The target was an RNA polymerase sigma-70 region 4 domain-containing protein from Bacillaceae.

Target sequence: MLDTFILYNDLCLEIEILKEQLNLAESEREQWWMGGRLFHTVPMDNAAERFDRLSNKIERVEALLKKKEETKRRVESLMNNYEELPRKIAYLRFVQGRSLKEIASELNYSHQYVRKVMSQMKRAM

Starting minibinder: QSPKERKVEILLEGLDMARTLAAEAKRVAPHNTPEVEGLERMIDRNEYILRTDPNISKKTMVVIGYQIVGMIISLIPMIKNA

Folding the sequences together gives this model.
């Protein structure tokens, strides 16, 4: 379970890094378009080639980002499907934002019992 | 209270729970202190975002929710196995 949490945090960081790389590449590509600050620094056909190379990079980064986000969703699904009652209650509380009463109704437990499990998690007992 | 404000409040509750568990993990399993301190930095960053970003997205709040669940799930065994 600790390895799943490490994987999830690493995926979140990787996704944020890829999004920043995508933003920078998109911004750089626009500098080679007409009106961009780099367009007039080289012959027009060279500017078009640099634009196209960045378009290819953007496509590769977008594909990798899509794959990483799908992996992230699979890890989230594993976290949601864990059989331990404490984890399921924590998921419904902190991911879905449900009240403890709503959680009890959904899981077919008493509200008092769900509160007891939450209290036990808070104390790791 | 708006639905967004309610969600932020729930997430802050979860971060406070994770922080309490982190302090206990450091007390009973001090060999895990470097890893637990990494979790505490993530708690601090997420709390800062929740308290200071009026335009926080639903997607960001869902990610924070999953991180809270992950921290709780990781910290409880550190305490119980100590």
């Amino acid at each position: 379970m600790l390895d799943t949490f490490i994987l999830y945090n690493d995926l979140c960081l990787e996704i944020e890094i890829l999004k920043e790389q995508l933003n920078l590449a998109e911004s750089e590509r626009e500098q080679w378009w007409m009106g961009g600050r780099l367009f007039h620094t080289v012959p027009m056909d060279n500017a078009a080639e640099r634009f196209d190379r960045l378009s290819n990079k953007i496509e590769r980064v977008e594909a990798l980002l899509k794959k990483k986000e799908e992996t992230k969703r699979r890890v989230e699904s594993l976290m949601n499907n864990y059989e331990e009652l404490p984890r399921k209650i924590a998921y419904l509380r902190f991911v879905q934002g449900r009240s403890l009463k709503e959680i009890a109704s959904e899981l077919n437990y008493s509200h008092q019992y769900v509160r007891k499990v939450m209290s036990q998690m808070k104390r790791a007992m | 209270q708006s639905p967004k404000e309610r969600k932020v409040e729930i997430l802050l509750e979860g971060l406070d729970m994770a922080r309490t568990l982190a302090a206990e993990a450091k007390r009973v399993a001090p060999h895990n202190t470097p890893e637990v301190e990494g979790l505490e930095r993530m708690i601090d960053r997420n709390e800062y975002i929740l308290r200071t970003d009026p335009n926080i997205s639903k997607k960001t709040m869902v990610v924070i929710g999953y991180q809270i669940v992950g921290m709780i799930i990781s910290l409880i065994p550190m305490i119980k196995n100590a």

Every verdict on binding here came from scoring a predicted interface, so neither structures nor outcomes were measured.

## Mutant 1: M17E

M17E scored below the starting design, which remained the incumbent. On the binder's first helix, M17 had rested against the target's F94, M121 and K122. The mutant could not be placed reliably, so its contacts were unknown. A carboxylate was probably a poor match for the greasy F94 and M121, even with a lysine nearby.

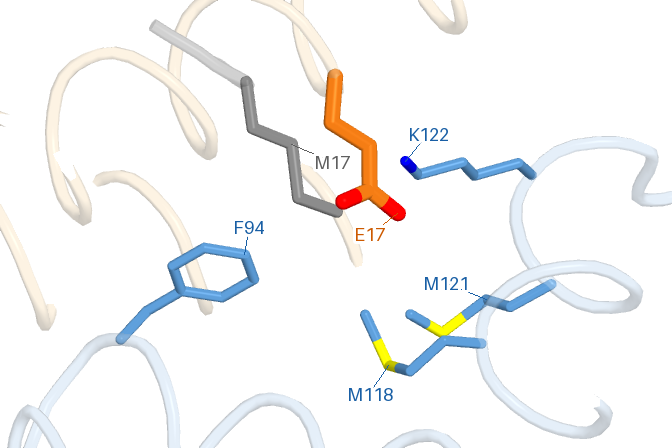
M17E beside target F94, M118, M121 and K122, with the old side chain in gray, the new one in orange and target residues in blue. In every panel, a dashed line is a polar contact in that particular model; the description keeps to bonds found in a majority of the models.

## Mutant 2: V69A

V69A, on the binder's third helix, also scored below the incumbent and was dropped. The valine had sat against target A90, and the alanine version gave no trustworthy model of the complex. Trimming two methyl groups opposite such a small target residue may have left a gap.

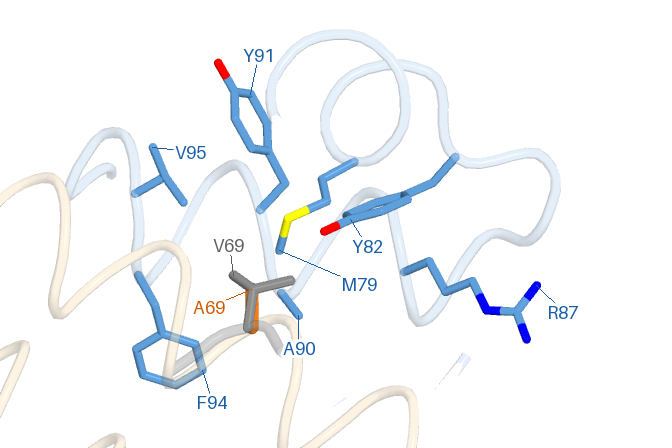
V69A among target residues including R87, A90, Y91 and F94.

## Mutant 3: I76L

With I76L, farther along the third helix, the design scored below the incumbent. Isoleucine had touched the target's M121 and A124, while the leucine complex was too uncertain to read. The two side chains are equal in size but branch at different carbons, which suggested that shape mattered here. Isoleucine stayed.

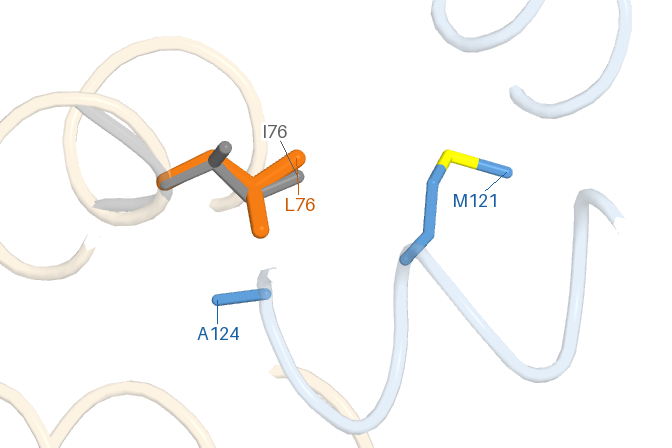
I76L near target M121 and A124, with the mutant superimposed on the earlier design's pose.

## Mutant 4: M42E

M42E scored about level with the incumbent and was not kept. This second-helix methionine had lain against target F5 and N9, whereas glutamate only grazed F5. Giving up that packing at no clear cost suggested that it contributed little.

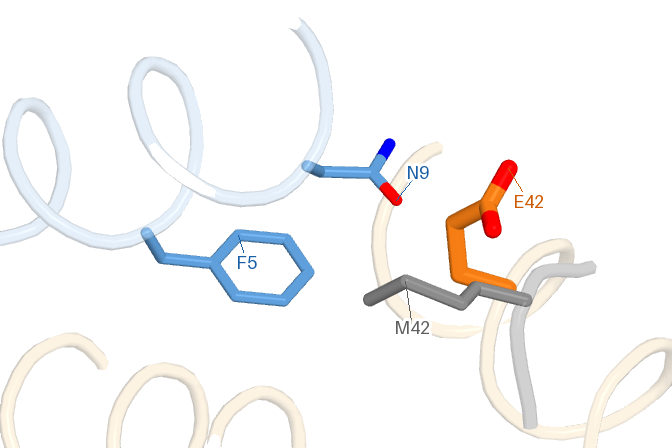
M42E next to target F5 and N9.

## Mutant 5: K7H

K7H scored far above the incumbent and took its place. The lysine, early in the first helix, had made no consistent contact with the target. Histidine formed a hydrogen bond to the backbone of target F94 and settled against G97. A glycine leaves the neighboring main chain accessible, and a compact ring with hydrogen-bonding nitrogens probably suited that surface better than a long, mobile lysine.

Other contacts shifted too. Binder V69 reached target F94, binder K59 met target E16, and binder R6 no longer sat close to the like-charged target R93. Meanwhile, binder M17 and M42 lost touch with target F94 and N9, respectively. Some of the gain may have come from this wider resettling.

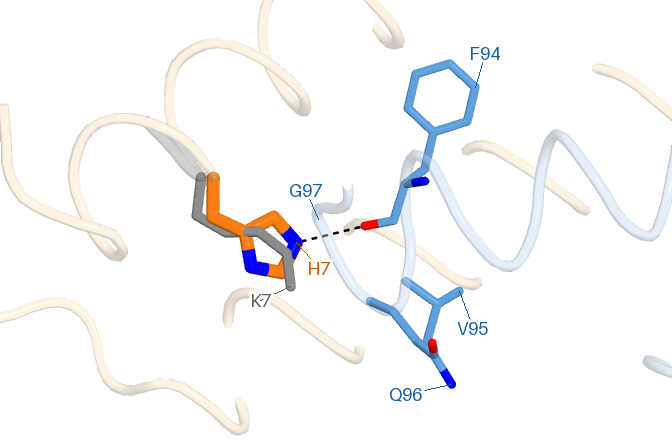
K7H with target F94, V95, Q96 and G97, the old binder overlaid on the new pose.

## Mutant 6: Y66K

Adding Y66K on the third helix gave a design that scored above the incumbent, so it was carried forward along with K7H. Tyrosine had contacted the target's Y8, M79, Y91 and V95. Lysine kept Y8 and V95 and also lay against target E76, forming a salt bridge with it, while binder K59 left target E16.

Lysine can offer a hydrocarbon stem to nonpolar neighbors and a charged tip to an acid. Either the new charge pair or the removal of a bulky ring could have helped, and this comparison alone could not separate them.

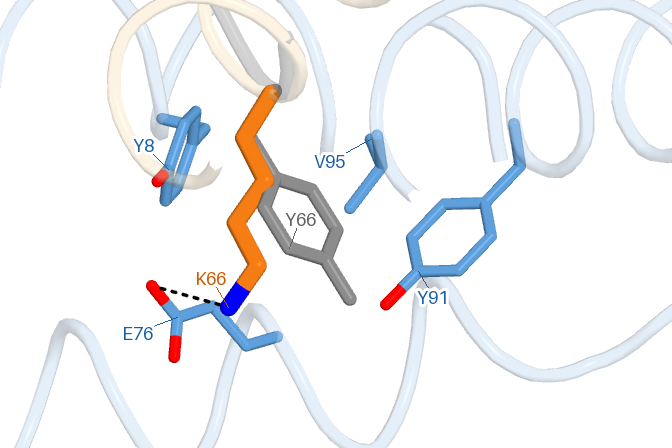
Y66K with target Y8, E76, Y91 and V95, the old binder overlaid on the new pose.

## Mutant 7: I10E

I10E scored far below the incumbent and was rejected. From the first helix, isoleucine had covered the target's R93, F94 and G97. Glutamate exchanged that packing for a salt bridge to R93, and binder L21 came away from target A124. The charge pair apparently could not repay the lost nonpolar contact, perhaps because R93 already had an acidic partner in binder E13.

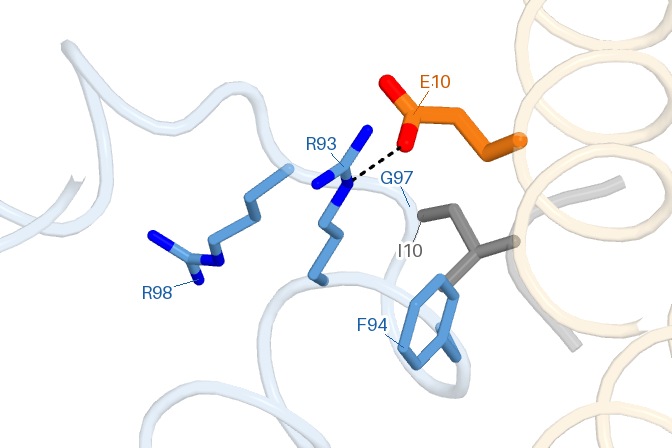
I10E facing target R93, F94, G97 and R98.

## Mutant 8: K66N

K66N scored on a par with the incumbent, and lysine was retained. The shorter asparagine touched only target V95, giving up Y8 and both the packing and the salt bridge with E76. This weakened the case for the salt bridge as the source of the Y66K gain. A reading that fitted all three residues was that tyrosine was awkward at this position and either polar replacement relieved the problem.

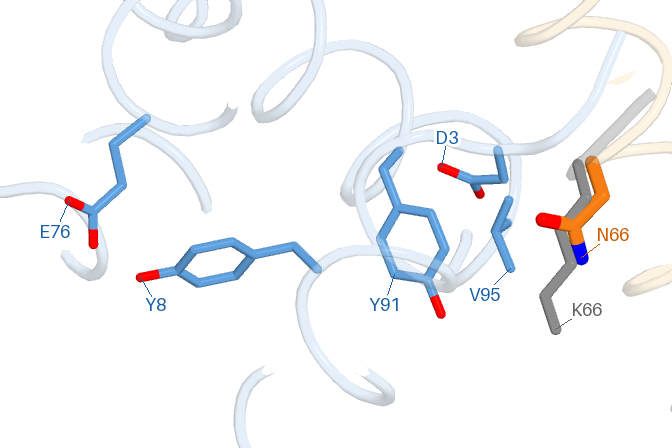
K66N with target residues including Y8, E76, Y91 and V95.

## Mutant 9: G70M

The third-helix mutation G70M scored roughly even with the incumbent and was set aside. Glycine had made a backbone hydrogen bond to target N9. Methionine instead reached target F5, Y8 and M79. Binder E35 and M78 also picked up target L2, although E35 came near the similarly charged target D3. The gains and penalties may have cancelled, or packing on this part of the target may have been worth little.

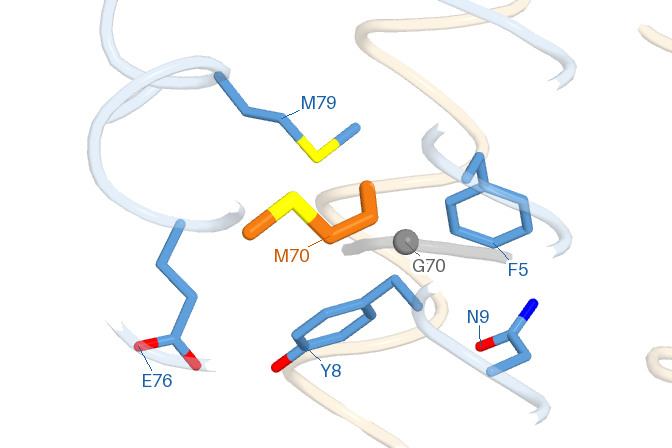
G70M among target F5, Y8, N9, E76 and M79.

## Mutant 10: M17G

M17G scored far below the incumbent and was discarded. In this background the methionine had leaned on target M121 and K122, and glycine held no lasting contact. Binder I72 switched from target F94 to M121, binder L21 lost target A124, and binder K80 lost its hydrogen bond to the backbone of target M125. Removing the side chain seemed to unsettle the whole patch, and glycine's flexibility may also have weakened the first helix.

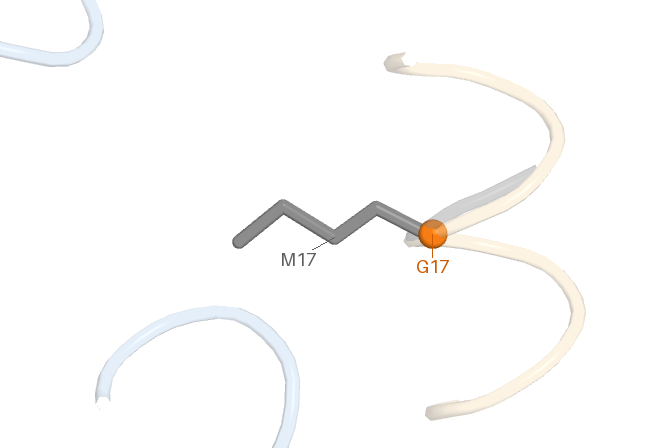
M17G with the old binder overlaid on the new pose and no target residue within drawing range.

## Mutant 11: M17I

At the same position, M17I scored below the incumbent, so methionine remained. Isoleucine still met target K122 but not M121, and binder I72 again lost target F94. Being hydrophobic was evidently not enough. Taken with the glutamate and glycine results, this pointed to a need for a long, flexible, nonpolar side chain, which isoleucine only partly supplied.

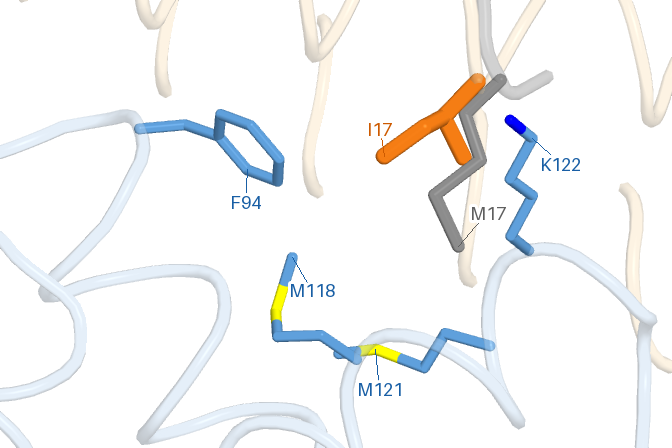
M17I beside target F94, M118, M121 and K122.

## Mutant 12: I76L

I76L, now made in the binder carrying K7H and Y66K, scored far below the incumbent and was dropped. This time the contacts could be read. Where isoleucine had spanned target M121 and A124, leucine kept only A124. One helical turn away, binder K80 lost both its packing against target M125 and its hydrogen bond to that residue's backbone. Moving a single branch seemed enough to disturb the fit around the target's C-terminal end.

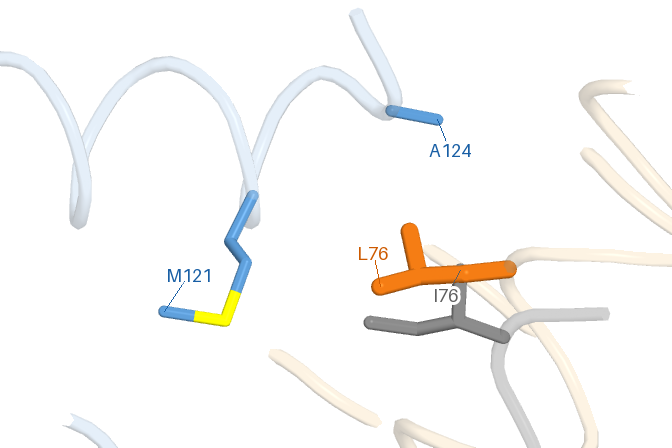
I76L next to target M121 and A124.

## Mutant 13: I76F

I76F likewise scored far below the incumbent, which kept its isoleucine. Despite its greater size, phenylalanine also held target A124 and missed M121. Target F94 gained a contact with binder M17 but lost the one with binder V69. Both replacements lacked isoleucine's branch close to the backbone, so that branch was plausibly what fitted against M121.

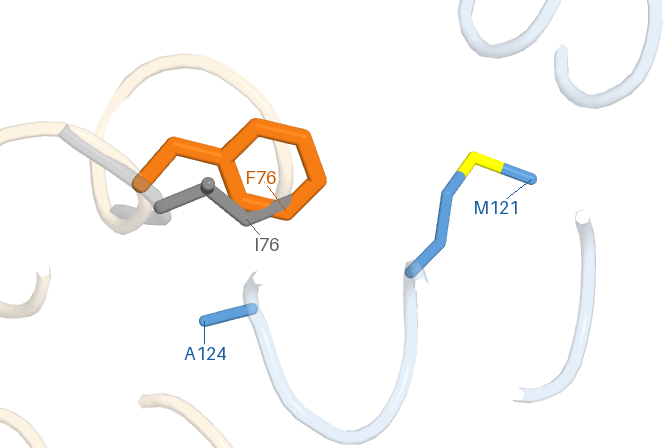
I76F next to target M121 and A124.

## Mutant 14: V63E

V63E, on the third helix, scored about the same as the incumbent and was not adopted. Valine had only brushed target K72, and glutamate formed a salt bridge with it. Binder M42 also met target L13, while binder Q67 gained contact with target Y8 and a backbone hydrogen bond to N9. The added contacts did not explain the flat result, though an exposed salt bridge often yields little once the cost of shedding water is paid.

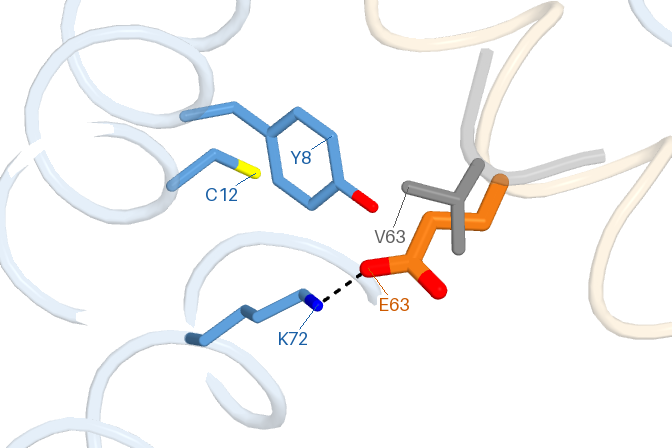
V63E with target Y8, C12 and K72.

## Mutant 15: I73L

With I73L the design scored neither clearly above nor below the incumbent, which stayed unchanged. This third-helix isoleucine had contacted target L2, F5 and R87, and leucine kept the last two. The swap that had been costly at binder position 76 was tolerated here, suggesting that neither the branching nor the L2 contact mattered much.

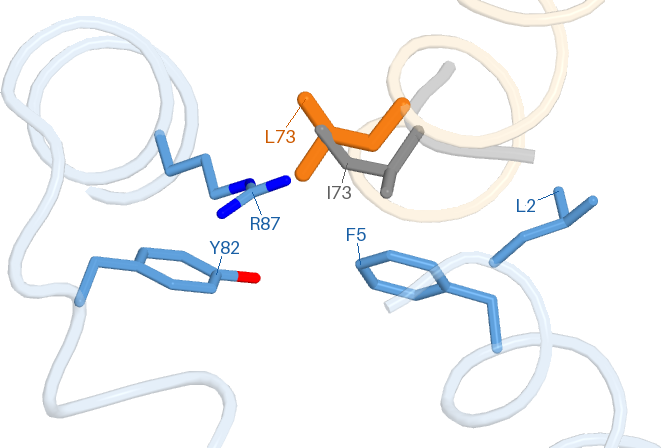
I73L among target L2, F5, Y82 and R87.

## Mutant 16: I73F

I73F scored above the incumbent and replaced it. Phenylalanine left target L2 and F5, kept R87, and added P86, A90 and M121, while binder M17 gave up its own contact with M121. The broad ring probably helped by bridging the target helix bearing A90 and the one bearing M121, which neither isoleucine nor leucine had done from this position.

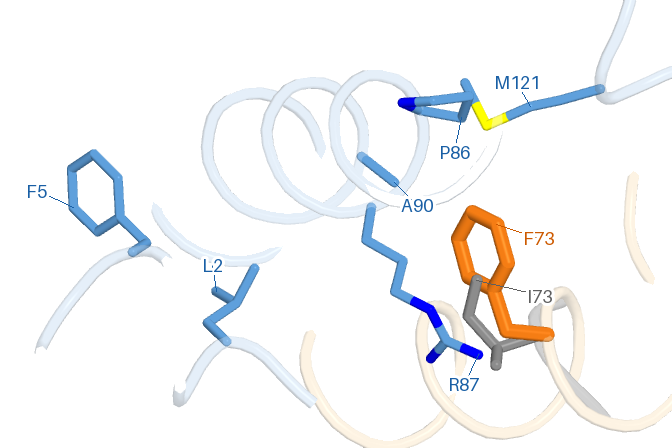
I73F with target L2, F5, P86, R87, A90 and M121.

## The overall best

The best design combined K7H, Y66K and I73F. It scored far above the starting design, and its interface was predicted with confidence.

Final sequence: QSPKERHVEILLEGLDMARTLAAEAKRVAPHNTPEVEGLERMIDRNEYILRTDPNISKKTMVVIGKQIVGMIFSLIPMIKNA

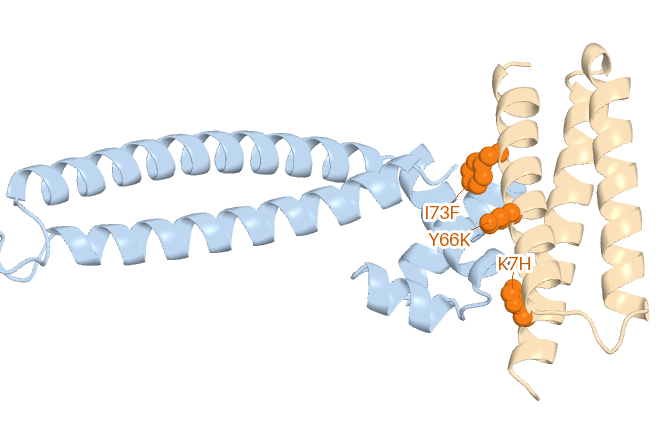
The whole final complex, with the target in pale blue, the binder in pale orange and side chains that differ from the start as orange spheres.

## What the predictions favored

The predictions favored a mostly nonpolar face, formed by the binder's first and third helices, covering the target from P86 to G97 and from M121 to M125. On the first helix, that meant histidine at position 7 to hydrogen-bond with the target backbone, a hydrophobic residue at 10, and a long, flexible methionine at 17. On the third, it meant valine over alanine at 69, an aromatic ring at 73, and isoleucine over leucine or phenylalanine at 76.

Binder position 66 appeared to prefer a polar residue to tyrosine, with no clear need for a charge. In the final model, K66 touched only target V95. Binder L11, I68 and I72 helped surround target F94, and binder E13 paired with target R93. Binder L21 and I79 met target A124, and binder K80 held target M125. Those supporting positions were never mutated, so their preferences remained untested.

The changes to avoid, by these predictions, were acids at binder positions 10 and 17, shorter side chains at 17 and 69, and a different shape at 76. Contacts added or removed at 42, 63 and 70 made little difference. Predicted binding depended more on a close fit around target F94, G97, A90 and M121 than on extra contacts elsewhere.